# Shaping a Nanobody Against a BrnT Family Toxin

The starting design is a 115-residue nanobody that sits with all three CDR loops against a bacterial BrnT family toxin. Every structure and binding effect described here is a computational prediction, not a measurement.

Target: MRFIWDENKRQSNLDKHGFDFVDAFQVFEGATLTFEDDRYAYGEQRFITLGLLSGRVVVIAHTEVGDEIRVISMREGTKREQIIFFQSLSN

Starting design: QLQLVESGGGLVQAGGSMRLSCAASRNISSFQTGWHRQAPGKQRELVAKILVDVTNYADSVKGRFTISRDNTKNTVYLQMNSLKVEDTAVYYCAAVHVLSGDEYWGQGTQVTVSS

A model of the two together, with the target as the first chain:
């Protein structure tokens, strides 16, 4: 599994949210909860993945093309998203 | 905007089975969906919920009830087995969008378990 991104987007995401796309692979190596993002007509499938990075719940927006994951955004989860993520681990 | 319509409720003898359905007006893949119930004189309580393949159940129904989802029909199911009189309640379908927190409820369907 390979991770790709637009470099300008990586830099802007780091500046805005404090998360670097280069760390996305660590999130996907752990426990995750992934669902399709149906908010927009993208012309391709988009996904939201909840997971952990350094003890914090993070939310990654991404697509998949072949064997590659294209990272679109990476941010800290809201309290609601954190609760949903931890509930997914208990049962 | 999401509309939820419950069906499948009714009268059933203790020990029997019943399946509830909740039809959603659109795709629900980004929603945590589930069932709550309210018996007369009691507070509404969570029965079961599902997001993707992750399920959670109230202790009082574990092993007897099964929640499932059919993505092609935008429908959530509650299979209720080994029903007890204390399962008598109005059952409500609910959906909470994972990202926005927007919450939607159905009108409810009555389940009555007779001894």
């Amino acid at each position: 599994m390979r991770f790709i991104w637009d470099e300008n987007k990586r830099q802007s995401n780091l500046d805005k949210h404090g998360f670097d796309f280069v760390d996305a692979f660590q999130v996907f190596e752990g426990a995750t909860l992934t669902f399709e993002d149906d908010r927009y007509a993208y012309g391709e499938q988009r996904f939201i993945t909840l997971g952990l990075l350094s003890g914090r719940v993070v939310v990654i927006a991404h697509t998949e093309v072949g064997d590659e994951i294209r990272v679109i955004s990476m941010r800290e989860g809201t309290k609601r998203e954190q609760i949903i993520f931890f509930q997914s681990l208990s049962n | 905007q999401l509309q939820l319509v419950e069906s499948g409720g009714g009268l059933v003898q203790a020990g029997g089975s019943m399946r509830l359905s909740c039809a959603a007006s659109r795709n629900i893949s980004s929603f945590q969906t589930g069932w709550h119930r309210q018996a007369p004189g009691k507070q509404r309580e969570l029965v079961a919920k599902i997001l993707v393949d992750v399920t959670n159940y109230a202790d009082s129904v574990k092993g007897r009830f099964t929640i499932s989802r059919d993505n092609t029909k935008n429908t959530v199911y509650l299979q209720m087995n080994s029903l007890k009189v204390e399962d008598t309640a109005v059952y409500y379908c609910a959906a909470v969008h994972v990202l926005s927190g927007d919450e939607y409820w159905g009108q409810g369907t009555q389940v009555t378990v007779s001894s």

Numbering is sequential along each chain. In CDR1, Arg26 forms a salt bridge with target Asp38. CDR2 rests on target Leu33, Phe35 and Ser88. In CDR3, Val98 and Leu99 both lie against target Phe35 and make backbone hydrogen bonds to target Arg80.

Each candidate is built from, and compared with, the best design so far, called the template.

## 1. Ser29→Met/Gly101→Glu

Ser29 grazes target Phe35, Glu36 and Asp38, and Gly101 grazes target Arg80. Is the binder improved by Ser29→Met/Gly101→Glu?

Prediction: It appears not; binding worsens.

Glu101 settles against target Arg80, but Ser30, Lys49 and Leu51 lose contacts with target Phe35, Gln87 and Leu33, respectively. The larger side chains may shift the whole binder.

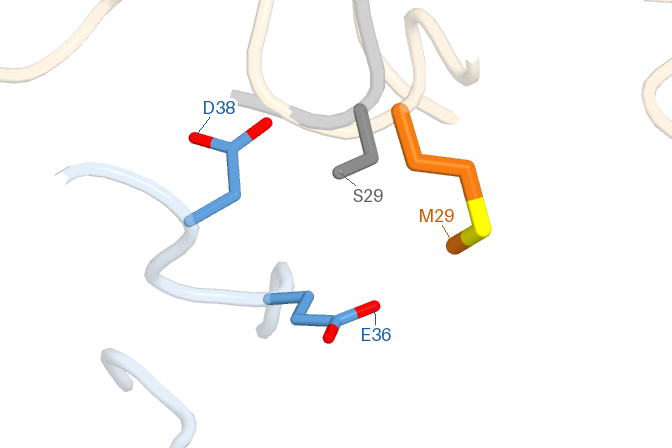
Ser29→Met near target Glu36 and Asp38, with the old side chain gray, the new one orange and target residues blue. The close-ups each come from a single predicted structure, whose polar contacts are dashed; some don't hold up in repeat predictions, and the text doesn't count them.

## 2. Val54→Tyr/Leu99→Tyr

Val54 touches target Ser88, while Leu99 nestles among target Phe35, Arg39 and Ile48. Does Val54→Tyr/Leu99→Tyr weaken or strengthen the grip?

Prediction: It weakens it greatly.

No reliable bound arrangement emerges. Tyrosine may be too bulky for the space leucine fills, though either substitution could be responsible.

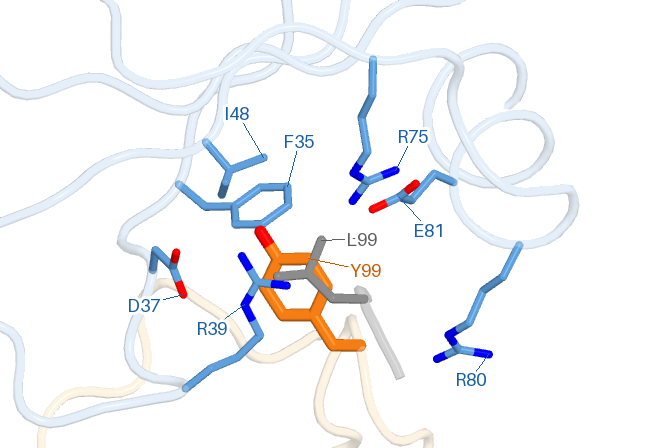
Leu99→Tyr among target Phe35, Arg39 and Ile48.

## 3. Ser29→Gly/Ser100→Thr

Ser29 only skims the target around Glu36, as Ser100 does at target Arg80. What does Ser29→Gly/Ser100→Thr do to binding?

Prediction: It strengthens binding, and this candidate becomes the template.

Both new residues touch lightly, but Val54 and the Thr55 backbone now reach target Asn91. Candidate 1 gains those contacts too, so they cannot explain the improvement alone.

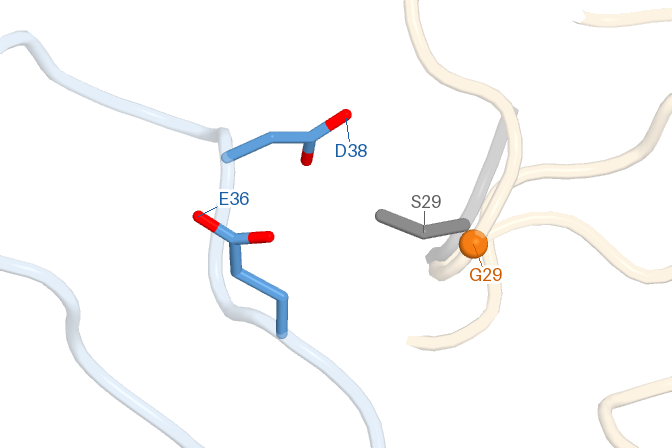
Ser29→Gly beside target Glu36 and Asp38.

## 4. His97→Asn/Leu99→Glu

His97 hydrogen-bonds to target Asp38 and leans on Arg39; Leu99 fills its niche by target Phe35. How would His97→Asn/Leu99→Glu change engagement?

Prediction: It weakens engagement sharply.

The binder cannot be placed with confidence. Despite nearby target arginines, burying a charge against Phe35 and Ile48 is probably costly, and losing the histidine may contribute.

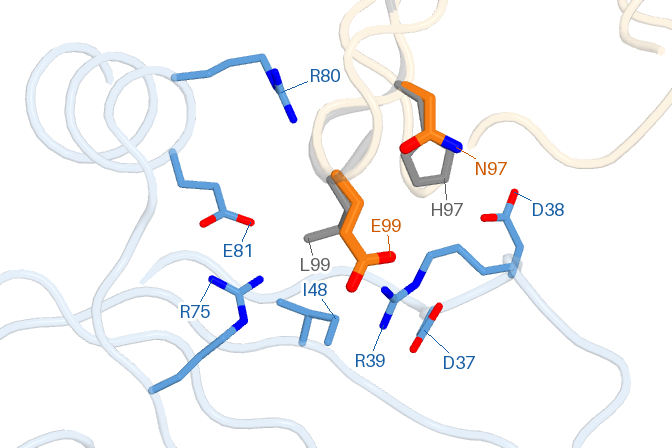
His97→Asn/Leu99→Glu, overlaid on the template's pose, near target Asp38, Arg39 and Ile48.

## 5. Val52→Gly/Val54→Ala

Val52 rests on target Leu33, and Val54 on target Ser88 and Asn91. Gain, loss or no change from Val52→Gly/Val54→Ala?

Prediction: Essentially no change, so the template stays.

Ala54 still meets target Ser88, and Leu51 picks up target Phe35 while other contacts lapse. Neither valine seems essential.

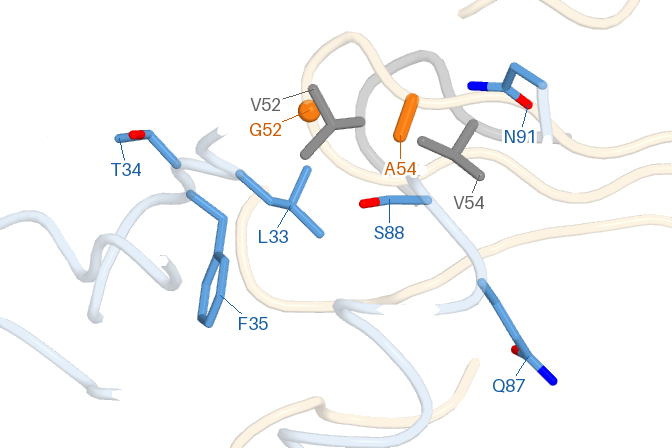
Val52→Gly/Val54→Ala near target Leu33, Thr34 and Ser88.

## 6. Lys49→Tyr/Leu99→Tyr

Lys49 now only brushes target Gln87, while Leu99 contacts target Phe35, Arg39 and Ile48. Would one expect Lys49→Tyr/Leu99→Tyr to bind less well than the template?

Prediction: Yes, much weaker binding is expected.

The model finds no convincing placement. Tyr99 is shared with candidate 2, making it the likelier cause, although it is not tested alone.

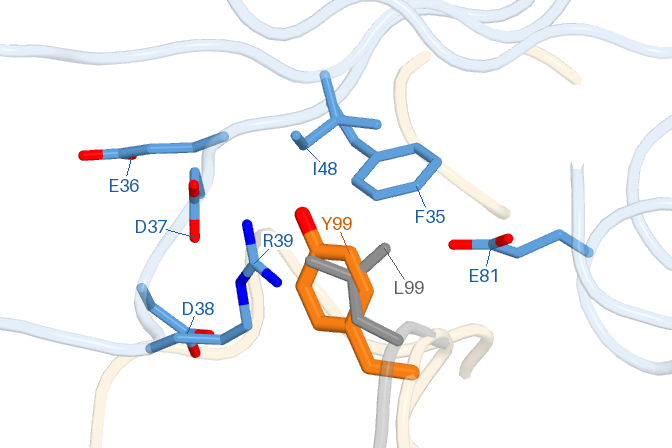
Leu99→Tyr beside target Phe35, Asp37, Arg39 and Ile48.

## 7. Val96→Leu

Val96, in CDR3, has no lasting contact with the target. Is the binder improved by Val96→Leu?

Prediction: It appears so, and Leu96 joins the template.

Leucine reaches target Arg80. Its extra length probably lets it lie along the nonpolar stem of the arginine, adding contact without costing any.

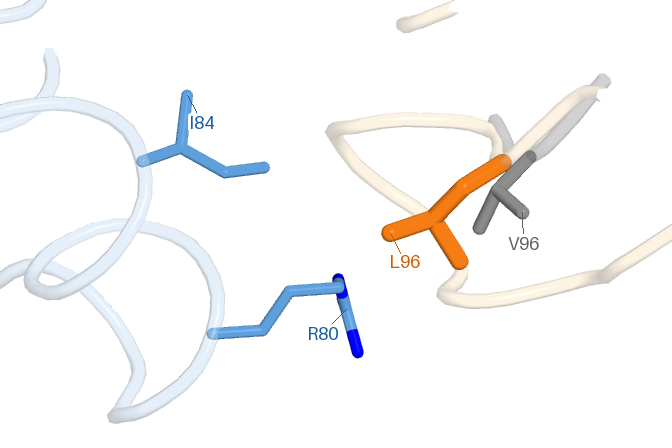
Val96→Leu near target Arg80 and Ile84.

## 8. Ser30→Gly/Leu51→Ile/Val52→Gly

Ser30 touches target Phe35 and hydrogen-bonds to Asp38 and the Glu36 backbone. Binder Leu51 and Val52 both meet target Leu33. Does Ser30→Gly/Leu51→Ile/Val52→Gly loosen or tighten the grip?

Prediction: It tightens it, and all three substitutions carry forward.

Ile51 spans target Leu33 and Phe35, and the Gly30 backbone bonds to target Asp38. Target Glu36 gains hydrogen bonds with Asn27 and, backbone to backbone, with Gly29. Adjacent glycines may let CDR1 lie closer, though the credit cannot be divided.

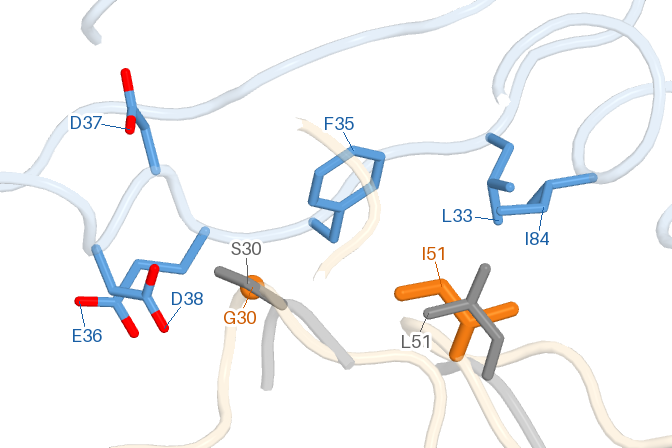
Ser30→Gly/Leu51→Ile near target Leu33, Phe35, Glu36 and Asp38.

## 9. Asn27→Leu/Asn56→Tyr

Asn27 hydrogen-bonds to target Glu36, and Asn56 to the backbone of target Gln87. What does Asn27→Leu/Asn56→Tyr do to binding?

Prediction: It weakens binding.

Tyr56 lies against target Asn91, but both hydrogen bonds disappear, along with Gly29's backbone bond. The added packing apparently cannot replace these polar links.

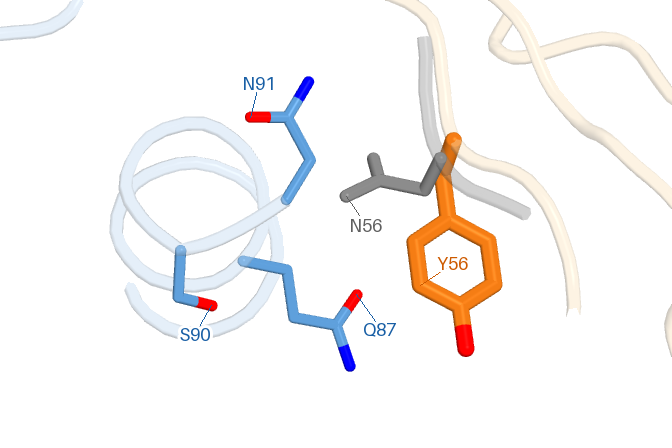
Asn56→Tyr near target Gln87, Ser90 and Asn91.

## 10. Gly29→Ser/Gly30→Ser

These glycines bond through their backbones to target Glu36 and Asp38. How would Gly29→Ser/Gly30→Ser change engagement?

Prediction: It weakens engagement greatly.

Ser30 contacts target Phe35 and Asp38, but both bonds to target Glu36 vanish and Ile51 leaves Phe35. Even small side chains seem to disturb the close fit of CDR1.

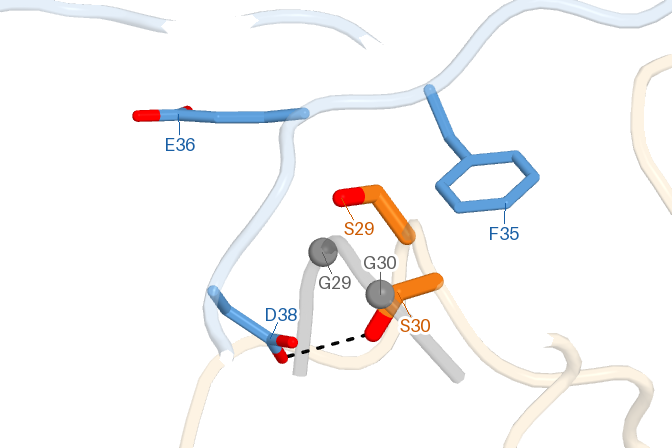
Gly29→Ser/Gly30→Ser along target Phe35, Glu36 and Asp38.

## 11. Ile51→Glu

Ile51 covers target Leu33 and Phe35. Gain, loss or no change from Ile51→Glu?

Prediction: A large loss.

No dependable complex is found. The likely reason is that glutamate must shed water to occupy this greasy patch, which offers its charge no partner.

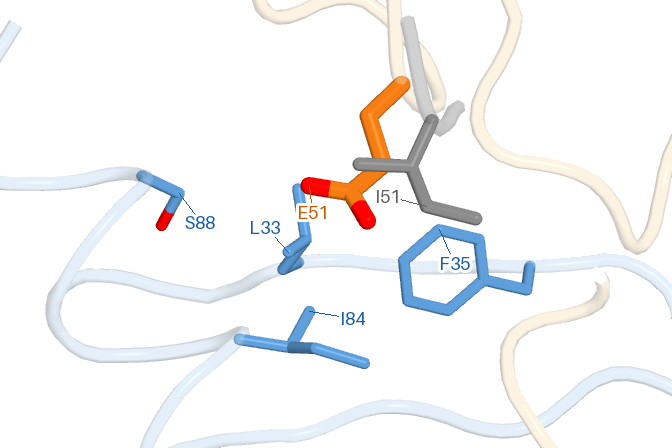
Ile51→Glu facing target Leu33, Phe35 and Ile84.

## 12. Arg26→Ser/Gly101→Asn

Arg26 pairs with target Asp38, and Gly101 scarcely reaches target Arg80. Would one expect Arg26→Ser/Gly101→Asn to bind less well than the template?

Prediction: Yes, far weaker binding is expected.

The salt bridge is gone. Asn101 hydrogen-bonds to target Arg80, while Leu99 loses its backbone bond there, perhaps through competition. Either loss could matter.

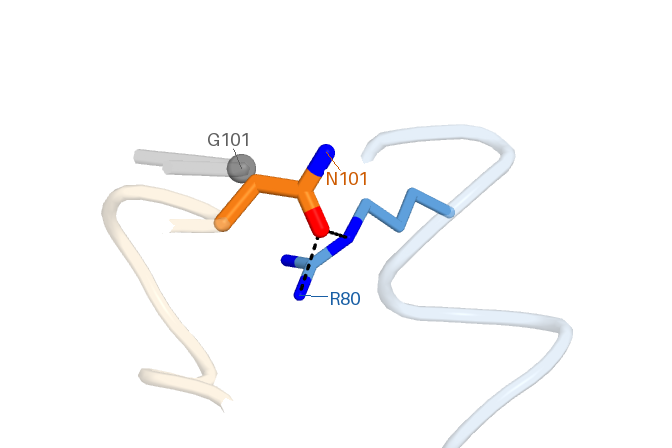
Gly101→Asn beside target Arg80.

## 13. Asn27→Gly/Val98→Tyr

Asn27 bonds to target Glu36, while Val98 sits against target Phe35 and Ile84. Is the binder improved by Asn27→Gly/Val98→Tyr?

Prediction: It appears not; binding worsens severely.

Tyr98 keeps valine's contacts and adds target Leu33, yet binder positions 27, 30 and 49 lose hydrogen bonds. The ring may push neighbouring loops aside, compounding the removal of asparagine.

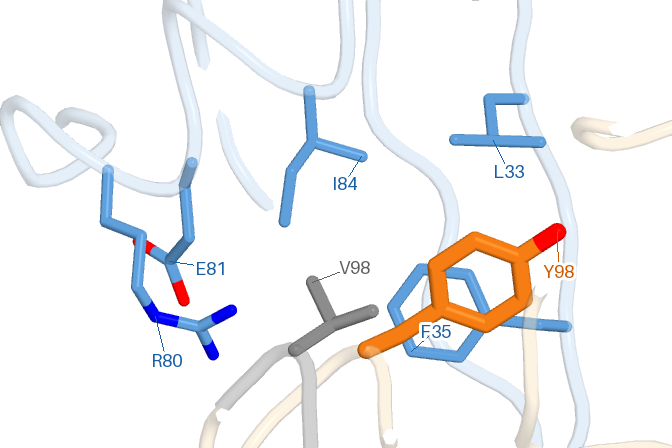
Val98→Tyr among target Leu33, Phe35 and Ile84.

## 14. Val98→Thr

Val98 touches target Phe35 and Ile84, and its backbone bonds to target Arg80. Does Val98→Thr weaken or strengthen the grip?

Prediction: It weakens it greatly.

Thr98 loses target Ile84, and Gly30 and His97 each lose a contact. Threonine has nearly valine's shape, so its hydroxyl is probably unwelcome on this nonpolar surface.

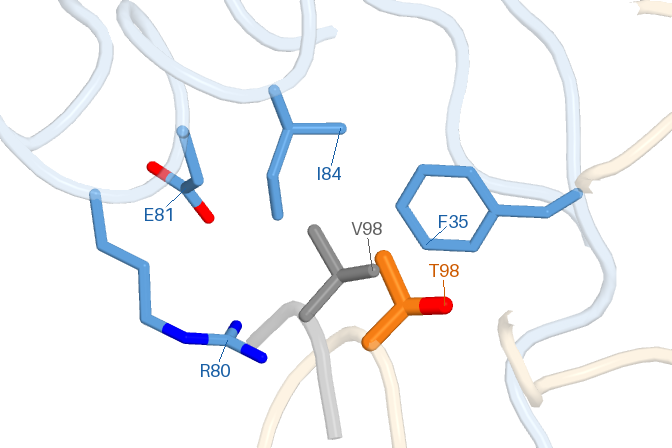
Val98→Thr near target Phe35, Arg80 and Ile84.

## 15. Asn27→His/His97→Glu/Val98→Gln

Asn27 engages target Glu36, His97 target Asp38 and Arg39, and Val98 target Phe35 and Ile84. What does Asn27→His/His97→Glu/Val98→Gln do to binding?

Prediction: It weakens binding drastically.

The binder's position becomes uncertain. Glu97 may repel target Asp38, and Gln98 may be too polar, but the effects cannot be separated.

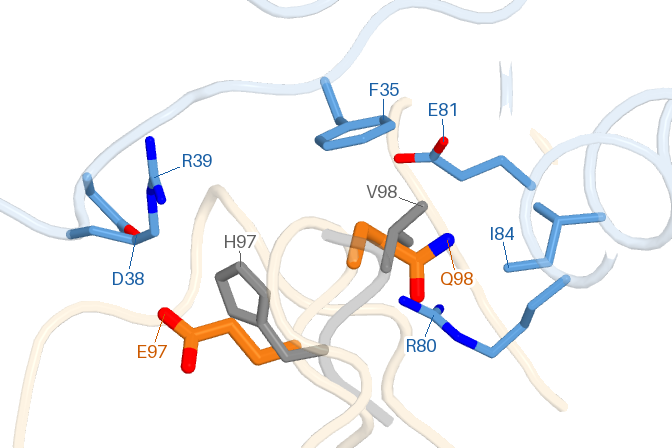
His97→Glu/Val98→Gln near target Phe35, Asp38, Arg39 and Ile84.

## 16. Val98→Ile

Val98 occupies the space by target Phe35 and Ile84. How would Val98→Ile, which adds one carbon, change engagement?

Prediction: It weakens engagement.

Ile98 keeps the local contacts, but Asn27 and Gly30 lose their bonds to target Glu36 and Asp38. Extra bulk in CDR3 may alter how CDR1 sits.

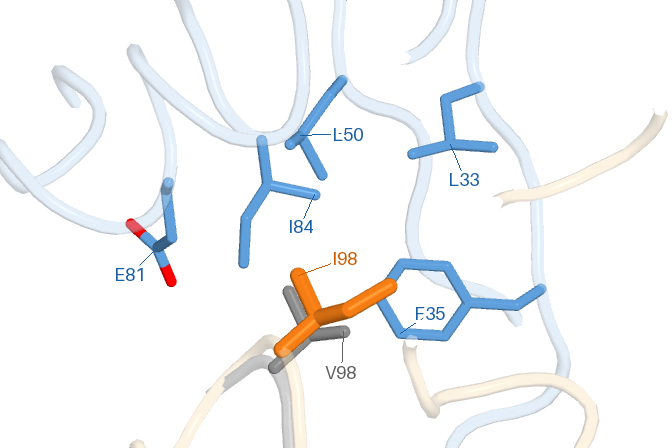
Val98→Ile among target Leu33, Phe35, Leu50 and Ile84.

## 17. Phe31→Ser/Val54→Ala

Phe31 brushes target Asp38, and Val54 rests on target Leu33 and Ser88. Gain, loss or no change from Phe31→Ser/Val54→Ala?

Prediction: Gain, and both substitutions enter the template.

Ala54 retains target Ser88, and Gly29 adds a backbone bond to target Asp38, which Ser31 still only grazes. Removing the ring may help CDR1 settle, though neither substitution is isolated.

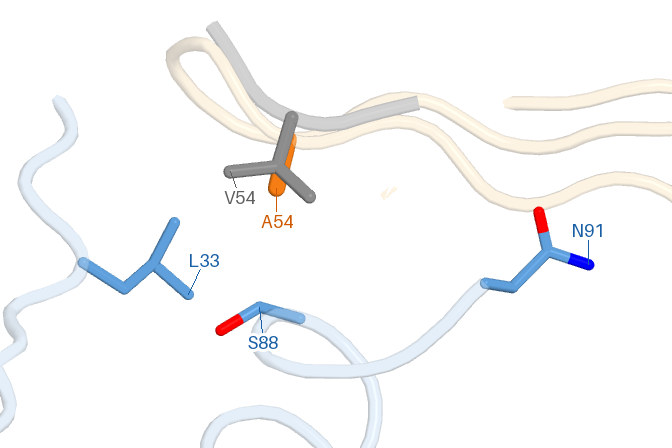
Val54→Ala near target Leu33, Ser88 and Asn91.

## 18. Gly30→Ser

The Gly30 backbone bonds to target Asp38. Would one expect Gly30→Ser to bind less well than the template?

Prediction: Yes, weaker binding is expected.

Ser30 touches target Phe35 and bonds to Asp38, but Asn27 loses target Glu36, Gly29 loses target Asp38, and Ile51 loses target Phe35. Serine's own contacts seem to come at its neighbours' expense.

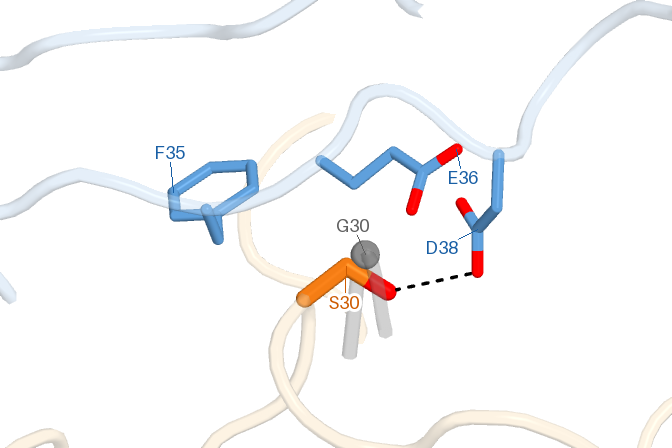
Gly30→Ser beside target Phe35, Glu36 and Asp38.

## What this target wants

The best design is candidate 17, predicted to bind far better than the start. It carries Ser29→Gly/Ser30→Gly/Phe31→Ser/Leu51→Ile/Val52→Gly/Val54→Ala/Val96→Leu/Ser100→Thr.

Final design: QLQLVESGGGLVQAGGSMRLSCAASRNIGGSQTGWHRQAPGKQRELVAKIIGDATNYADSVKGRFTISRDNTKNTVYLQMNSLKVEDTAVYYCAALHVLTGDEYWGQGTQVTVSS

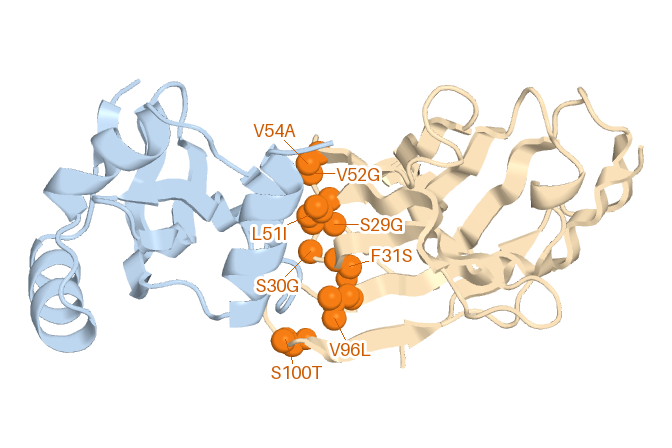
The final complex, with the target pale blue, the binder pale orange and side chains that differ from the start as orange spheres.

The predictions favor a closely fitted aliphatic core around target Phe35: binder Ile51 toward target Leu33, Val98 toward target Ile84, and Leu99 toward target Ile48. Leucine at binder position 96 extends the packing to target Arg80.

Around that core, they favor glycines at binder positions 29 and 30, whose backbones bond to target Glu36 and Asp38. Binder Asn27, Lys49, Asn56 and His97 supply further hydrogen bonds, and small residues suffice at 52 and 54.

They disfavor a negative charge at binder position 51, serine at 30, and a larger or more polar residue at 98. Replacing Leu99 with tyrosine or glutamate also looks risky, although that evidence comes only from paired substitutions.